A nanobody against a Pseudomonas peptidase inhibitor I78 family protein

The starting design was a 116-residue nanobody that lay across the helices and an adjoining loop of its target, a Pseudomonas peptidase inhibitor I78 family protein. All structures and binding effects here were computed, not measured.

The target sequence: MNMGVSNPDHSGEPPMSIEKTTGQAIETCGTAMTDTQVNEAMQSLIGKTYTDAIRDELKQTTGRPVTGPADIVTRELNPQRINLRTDAQGVISGVDFG

The starting nanobody: QVQLVESGGGLVRTGGSLRLSCAASGSASKIQSAKWYRQAPGLQREWIATILRSGIPLYASSVEGRFTGSRENEETVYLYLNNLEPEDTAVYYCEVRLGKTRVSYWGQGTQVTVSS

Modelled complex:
């Protein structure tokens, strides 16, 4: 699990002040979302109309492969793969993995 | 160079509200997506929300219904924290992606403290 380089762990020390002068961004390598995080995020998408743009955005934000309802999925299991499901009206109805 | 400024934290009573802001500036400062995290003392950092490029917000179950994420423009996103409880006390961070790579940019955080 890769986290950003900034980790303000406050073990009994005075809290770090909010400082506007510390706005310099810290560049990190993004971290893939876990299955739990993806499941929670997908609850926010239930009921929205599926588009390929949503699939592609999810690839970027989760760091994982994502398939939509019309994508061809090989028989090979990929535990990292997120598969979006839609109902007959093309509305996102759920997610599975594999 | 990129600057990322988180703001809007503070001390608030139970039931109160805050608006957190995450603003990018500098070259190539268009936010593609933004993730919000929080970390309470002694706990692991917790993902709480993602704001997609399209502006669609995604939420962790722990904050769904109380927090609202939104995109102000290409350089700024907000997280509205409503009905705050002491358990929401944490340092809140934004992590933004500013390009097509997997490279992310991370702010230094803004403290939210909710008193009972």
């Amino acid at each position: 699990m890769n986290m950003g380089v900034s980790n303000p762990d406050h073990s009994g020390e005075p809290p770090m002040s909010i400082e506007k002068t510390t706005g310099q961004a810290i560049e990190t390598c993004g971290t893939a979302m876990t299955d739990t995080q993806v499941n929670e995020a997908m609850q926010s998408l239930i009921g929205k109309t599926y588009t390929d743009a949503i699939r592609d955005e999810l690839k970027q934000t989760t760091g994982r492969p994502v398939t939509g309802p019309a994508d061809i999925v090989t028989r090979e299991l990929n535990p990292q793969r997120i598969n979006l499901r839609t109902d007959a009206q093309g509305v996102i109805s759920g997610v599975d993995f594999g | 160079q990129v600057q990322l400024v988180e703001s809007g934290g503070g001390l608030v009573r139970t039931g109160g509200s805050l608006r957190l802001s995450c603003a990018a500036s500098g070259s190539a400062s268009k936010i593609q997506s933004a993730k919000w995290y929080r970390q309470a003392p002694g706990l692991q950092r917790e993902w709480i929300a993602t704001i997609l490029r399209s502006g669609i917000p995604l939420y962790a179950s722990s904050v769904e219904g109380r927090f609202t994420g939104s995109r102000e423009n290409e350089e700024t996103v907000y997280l509205y924290l409503n009905n705050l409880e002491p358990e929401d006390t944490a340092v809140y961070y934004c992590e933004v992606r500013l390009g097509k790579t997997r490279v992310s940019y991370w702010g230094q955080g803004t403290q939210v403290t909710v008193s009972s």

With each chain numbered sequentially, not by an antibody scheme, the binder's CDR2 covered target helix residues including Ala41, Ser44, Leu45 and Glu57. CDR1 reached target Thr61, while CDR3 and the binder's N-terminus followed the target loop from Gly23 to Gly30.

The first candidate put lysine in place of Arg53 and threonine in place of Arg102, whose backbones hydrogen-bonded to target Glu57 and Gly30, respectively. Predicted affinity turned out essentially unchanged, so the starting design remained the running best. Lys53 kept its bond, while Thr102 lost its own in a shifted pose, suggesting that link was dispensable.

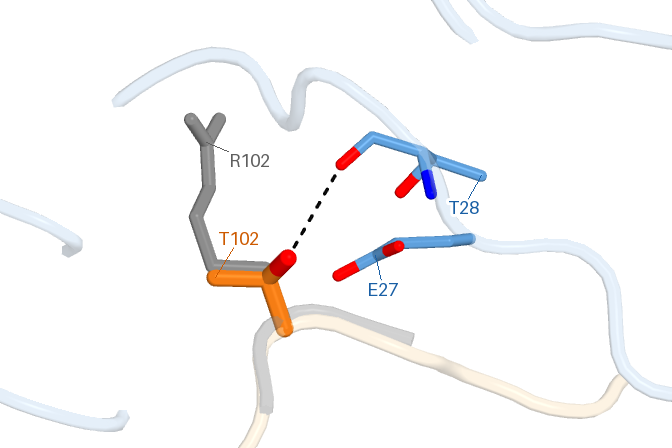
Threonine (orange) in place of Arg102 (gray, overlaid on the new pose), with target Glu27 and Thr28 in blue. Throughout, dashed lines are the polar contacts of just the one model drawn; the text goes by what most predictions agree on, which may be fewer bonds.

Next came arginine in place of Tyr59, whose backbone bonded to target Ser44, and serine in place of Arg97, which lay against and bonded to target Gln60. When these entered the running best, predicted binding declined. Arg59 kept the backbone bond, but little Ser97 hardly reached Gln60, a plausible cause.

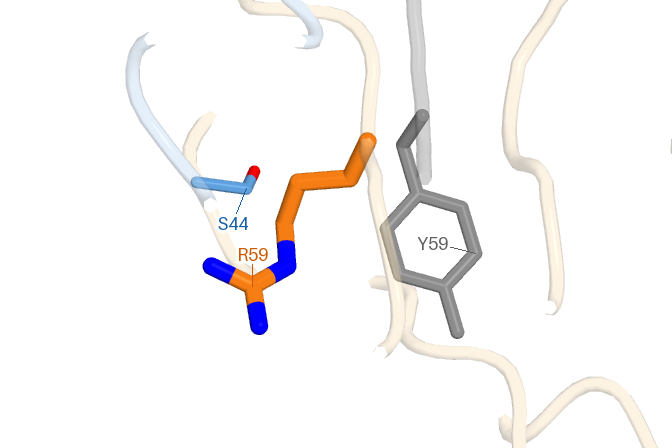
Arginine in place of Tyr59, with target Ser44.

In CDR3, phenylalanine went in place of both Val103, which touched target Glu27, and Tyr105, which touched target Ala25 and Glu27. Modelled binding strength seemed level with the running best. Both rings kept the old partners, so the tyrosine hydroxyl probably contributed little.

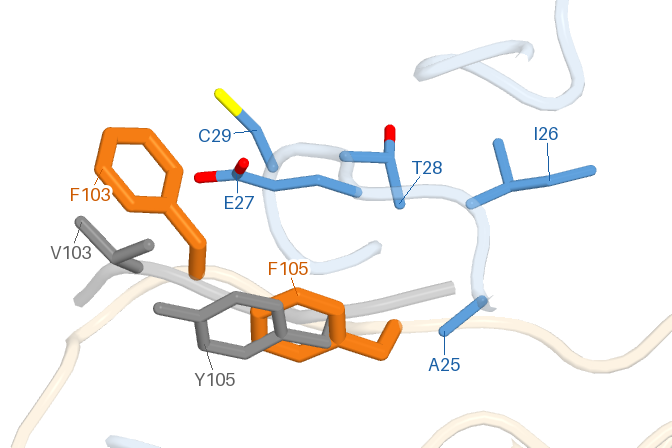
Phenylalanines in place of Val103 and Tyr105, with target Ala25 through Cys29.

Another candidate had threonine in place of Ile56, which rested on target Lys48 and Ile54, glutamine in place of Val103, beside target Glu27, and threonine in place of Ser104, backbone-bonded to target Thr28. Computed affinity came out about the same. Gln103 gained a hydrogen bond to Glu27, perhaps offsetting the lost Ile54 contact and Thr28 bonds.

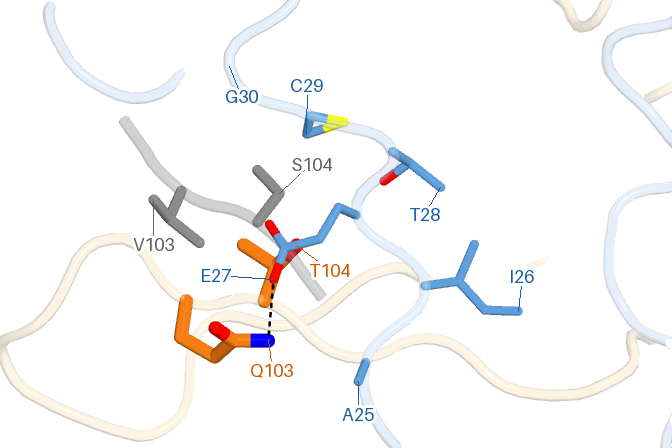
Threonine in place of Ser104 and glutamine in place of Val103, with target Ala25 through Gly30.

Then came proline in place of Ile56, on target Lys48 and Ile54, leucine in place of Pro57, which grazed target Ser44, and aspartate in place of Ser104, bonded to target Thr28. With these introduced, predicted binding fell sharply. No reliable pose emerged to explain it, though moving a proline could distort CDR2.

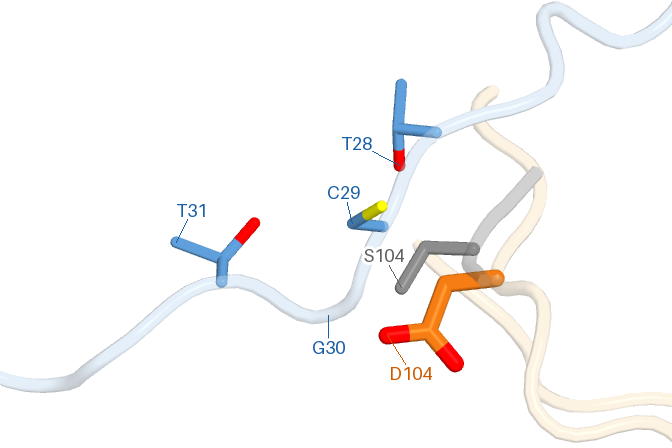
Aspartate in place of Ser104, with target Thr28 through Thr31.

Binder Leu58 nestled against target Ala41, Ser44 and Leu45. Phenylalanine took its place, alongside lysine in place of Arg53 and arginine in place of Tyr59, backbone partners of target Glu57 and Ser44. Expected binding strength was far below the running best. The binder could not be placed confidently, and the ring may have been too bulky for that helix surface.

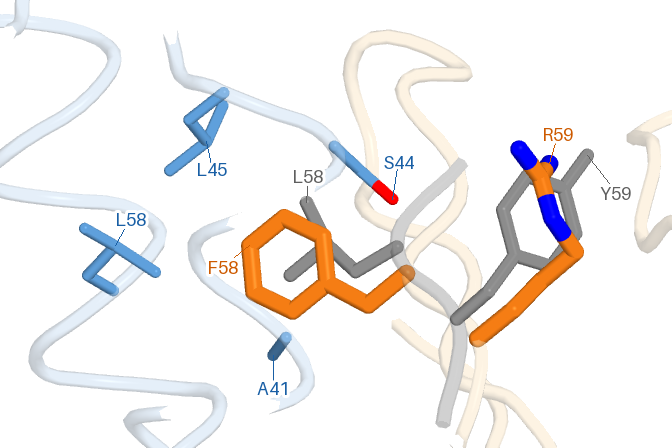
Phenylalanine in place of binder Leu58 and arginine in place of Tyr59, with target Ala41, Ser44 and Leu45.

A related candidate put tryptophan in place of Arg53, backbone-bonded to target Glu57, and isoleucine in place of binder Leu58, on that same helix patch. Predicted affinity turned out lower. The pose was uncertain, and either tryptophan's bulk or isoleucine's different branching could have been responsible.

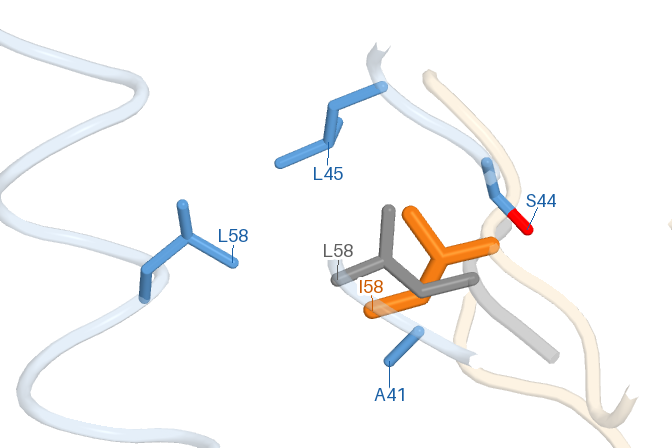
Isoleucine in place of binder Leu58, with target Ala41, Ser44 and Leu45.

Back in CDR3, histidine went in place of Arg97 and asparagine in place of Ser104, hydrogen-bond partners of target Gln60 and Thr28. On their introduction, modelled binding held steady. Those bonds disappeared, but His97 still leaned on Gln60, hinting that packing there mattered more than bonding.

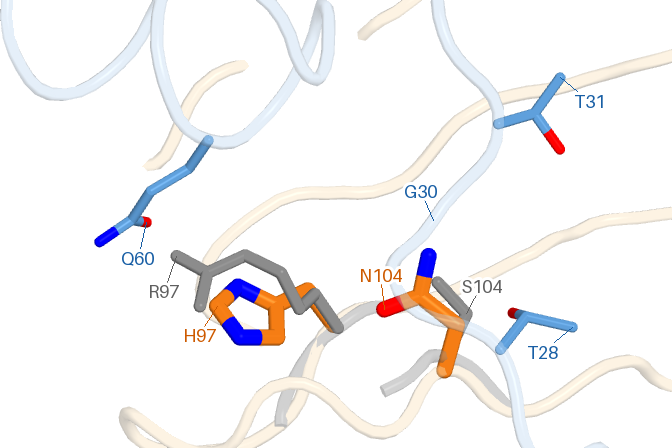
Asparagine in place of Ser104 and histidine in place of Arg97, old binder overlaid, with target Thr28, Gly30, Thr31 and Gln60.

Asparagine in place of Ser104 was also paired with phenylalanine in place of Tyr59, where the old backbones bonded to target Thr28 and Ser44. Computed binding strength seemed level with the running best. Both links survived, as backbone bonds can when side chains change, and Asn104 settled against target Gly30.

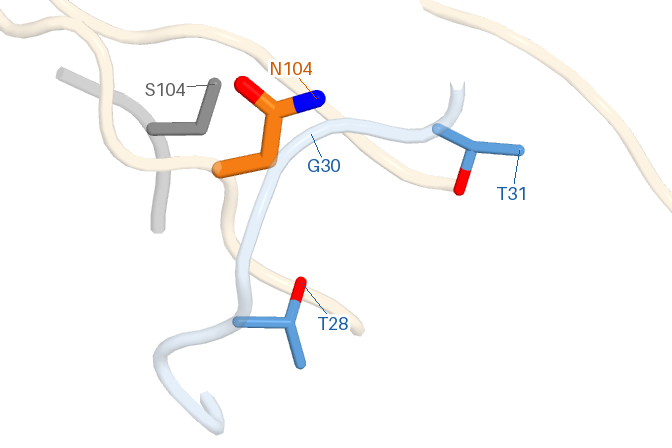
Asparagine in place of Ser104, with target Thr28, Gly30 and Thr31.

The next candidate had lysine in place of binder Leu58, on the helix patch, phenylalanine in place of Tyr59, bonded to target Ser44, and aspartate in place of Tyr105, against target Ala25 and Glu27. Predicted affinity came out lower. No dependable pose resulted, but charge on a largely nonpolar patch, or an acid beside Glu27, could be costly.

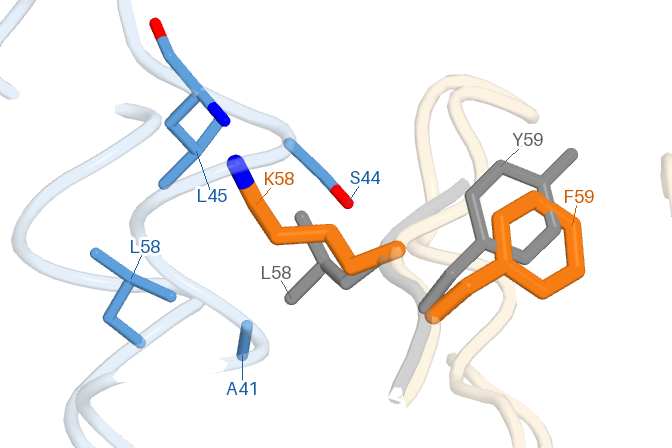
Lysine in place of binder Leu58 and phenylalanine in place of Tyr59, laid onto the earlier pose, with target Ala41, Ser44 and Leu45.

In CDR1, phenylalanine went in place of Ser33, which only brushed target Thr61, together with threonine in place of CDR3's Ser104, bonded to target Thr28. When these were introduced, predicted binding improved, making this the running best. In a shifted pose, Phe33 covered target Gln60 and Thr61, while Thr104 made only glancing contact. The ring's added packing seemed the likelier cause, though it was never tested alone.

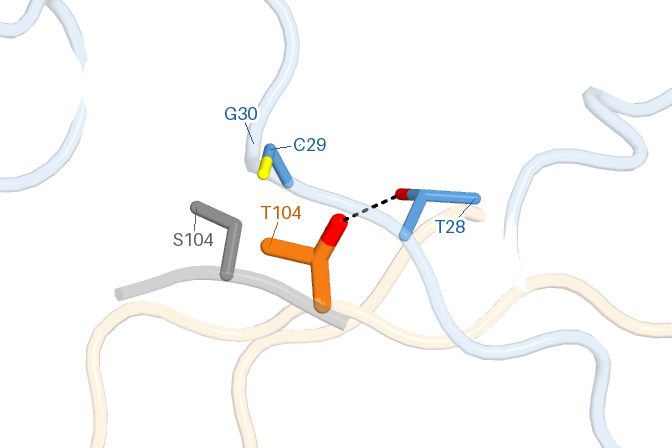
Threonine in place of Ser104, with target Thr28, Cys29 and Gly30.

Onto that design came isoleucine in place of Ala28, which had no stable target contact, and tryptophan in place of Ile56, on target Lys48 and Ile54. Modelled binding strength seemed higher than for the running best, and both mutations were kept. Ile28 stayed off the interface, Trp56 lay against Lys48, and the binder's N-terminus regained contact with target Ala25. The broad ring may have suited lysine's long hydrocarbon stem.

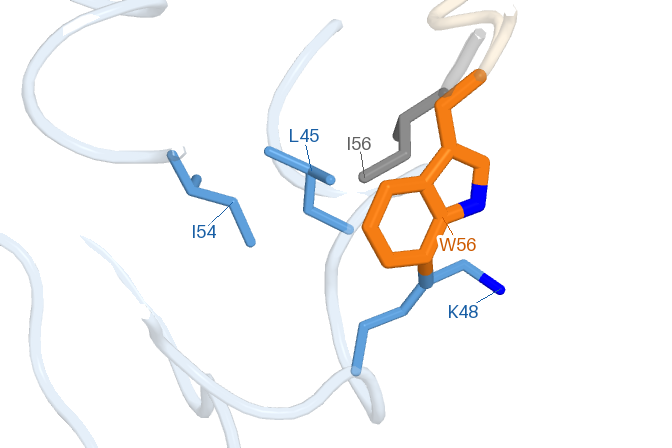
Tryptophan in place of Ile56, with target Leu45, Lys48 and Ile54.

By now, binder Lys35 bonded to the backbone of target Thr31 and Thr61, and binder Thr104 to target Thr28 and Gly30. With aspartate in place of Lys35 and arginine in place of Thr104, predicted affinity turned out far lower, and both were dropped. Arg104 reached target Gln60 and Thr61, but Asp35 lost steady contact and binder Glu95 let go of target Thr31. A short acid presumably could not replace lysine as a donor to backbone carbonyls.

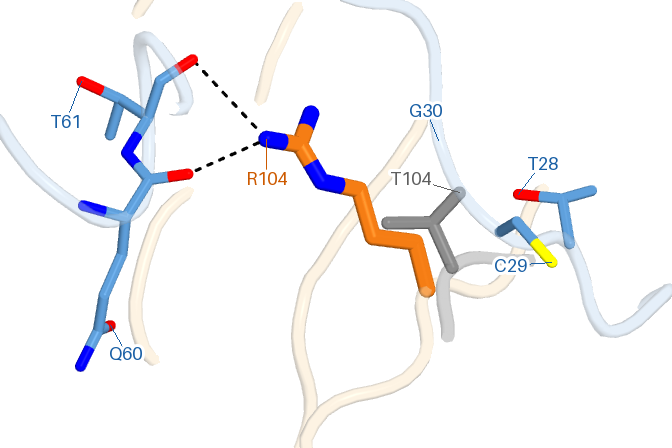
Arginine in place of Thr104, with target Thr28, Gly30, Gln60 and Thr61.

Then came methionine in place of Ser54 and isoleucine in place of Gly99, neither in steady contact at this stage, plus leucine in place of Tyr59, backbone-bonded to target Ser44. With these added, computed binding improved, and all were carried forward. Leu59 kept the bond, Met54 skimmed target Ile54, and Ile99 found no partner. The benefit may have been indirect, since the shifted pose let binder Gln32 bond to target Gln60.

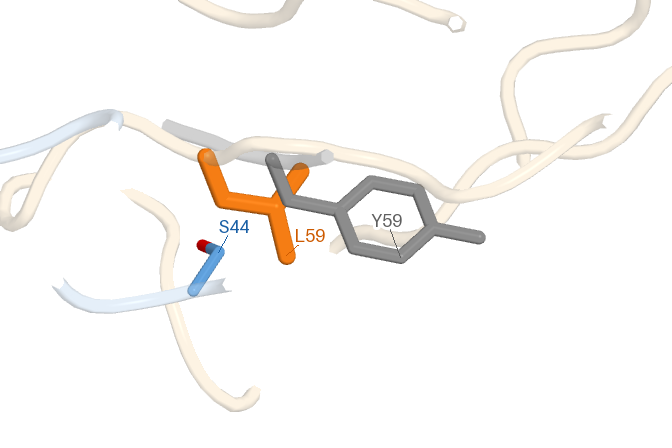
Leucine in place of Tyr59, with target Ser44.

Another candidate put asparagine in place of Lys100 and serine in place of Thr101, CDR3 residues without lasting target contact. Predicted binding strength seemed level with the running best, which was retained. The replacements also stayed clear, probably explaining the indifference.

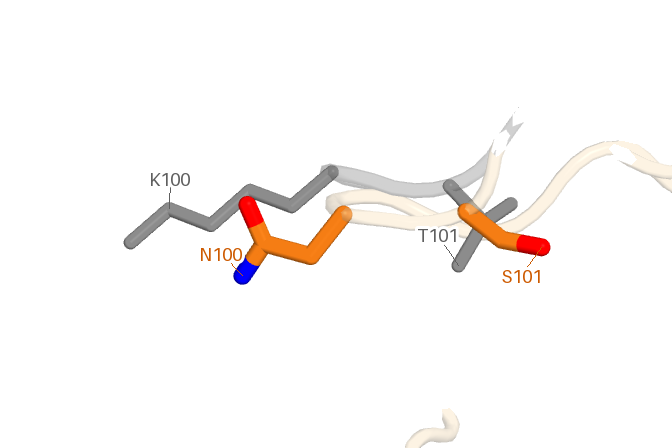
Asparagine in place of Lys100 and serine in place of Thr101, old binder overlaid, with no target residue nearby.

Valine went in place of Ala34, which lacked steady contact, and alanine in place of Pro57, which grazed target Ser44. Expected affinity turned out about the same, and neither was kept. The pose moved, but both positions remained marginal to the interface.

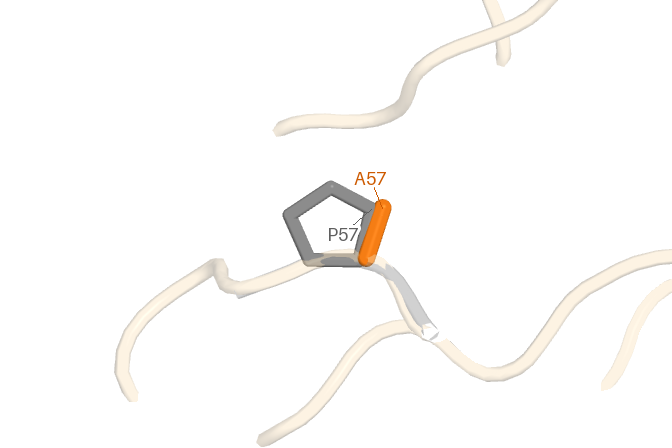
Alanine in place of Pro57, old binder overlaid, with no target residue nearby.

The overall best design therefore carried Ile28, Phe33, Met54, Trp56, Leu59, Ile99 and Thr104. It had a confidently modelled interface and was predicted to bind far better than the start.

Its sequence: QVQLVESGGGLVRTGGSLRLSCAASGSISKIQFAKWYRQAPGLQREWIATILRMGWPLLASSVEGRFTGSRENEETVYLYLNNLEPEDTAVYYCEVRLIKTRVTYWGQGTQVTVSS

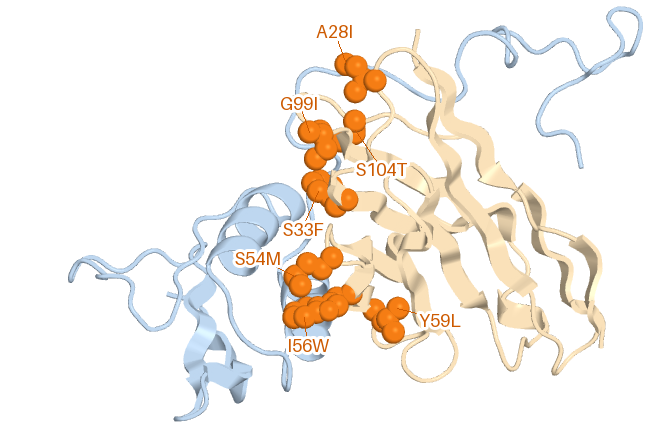
The final complex, with the target pale blue, the binder pale orange and the mutated side chains as orange spheres.

So what did this target want? On its helices, the predictions favored nonpolar packing: binder Leu58 on target Ala41, Ser44 and Leu45, flanked by framework Trp47 and by Trp56, which ended up covering target Leu45, Lys48 and Ile54. Around target Gln60 and Thr61 they favored an aromatic ring at binder position 33 and a long hydrogen-bond donor, lysine, at 35, which joined binder Glu95 in holding target Thr31. Binder positions 53 and 59 bonded through their backbones and allowed some variety, while 104 accepted small, neutral polar side chains.

The predictions went against candidates that replaced binder Leu58, reversed the charge at 35, put a charge at 104 or arginine at 59, shrank 97 to serine, or moved the CDR2 proline. Because mutations always came in groups, each of these preferences remained an inference.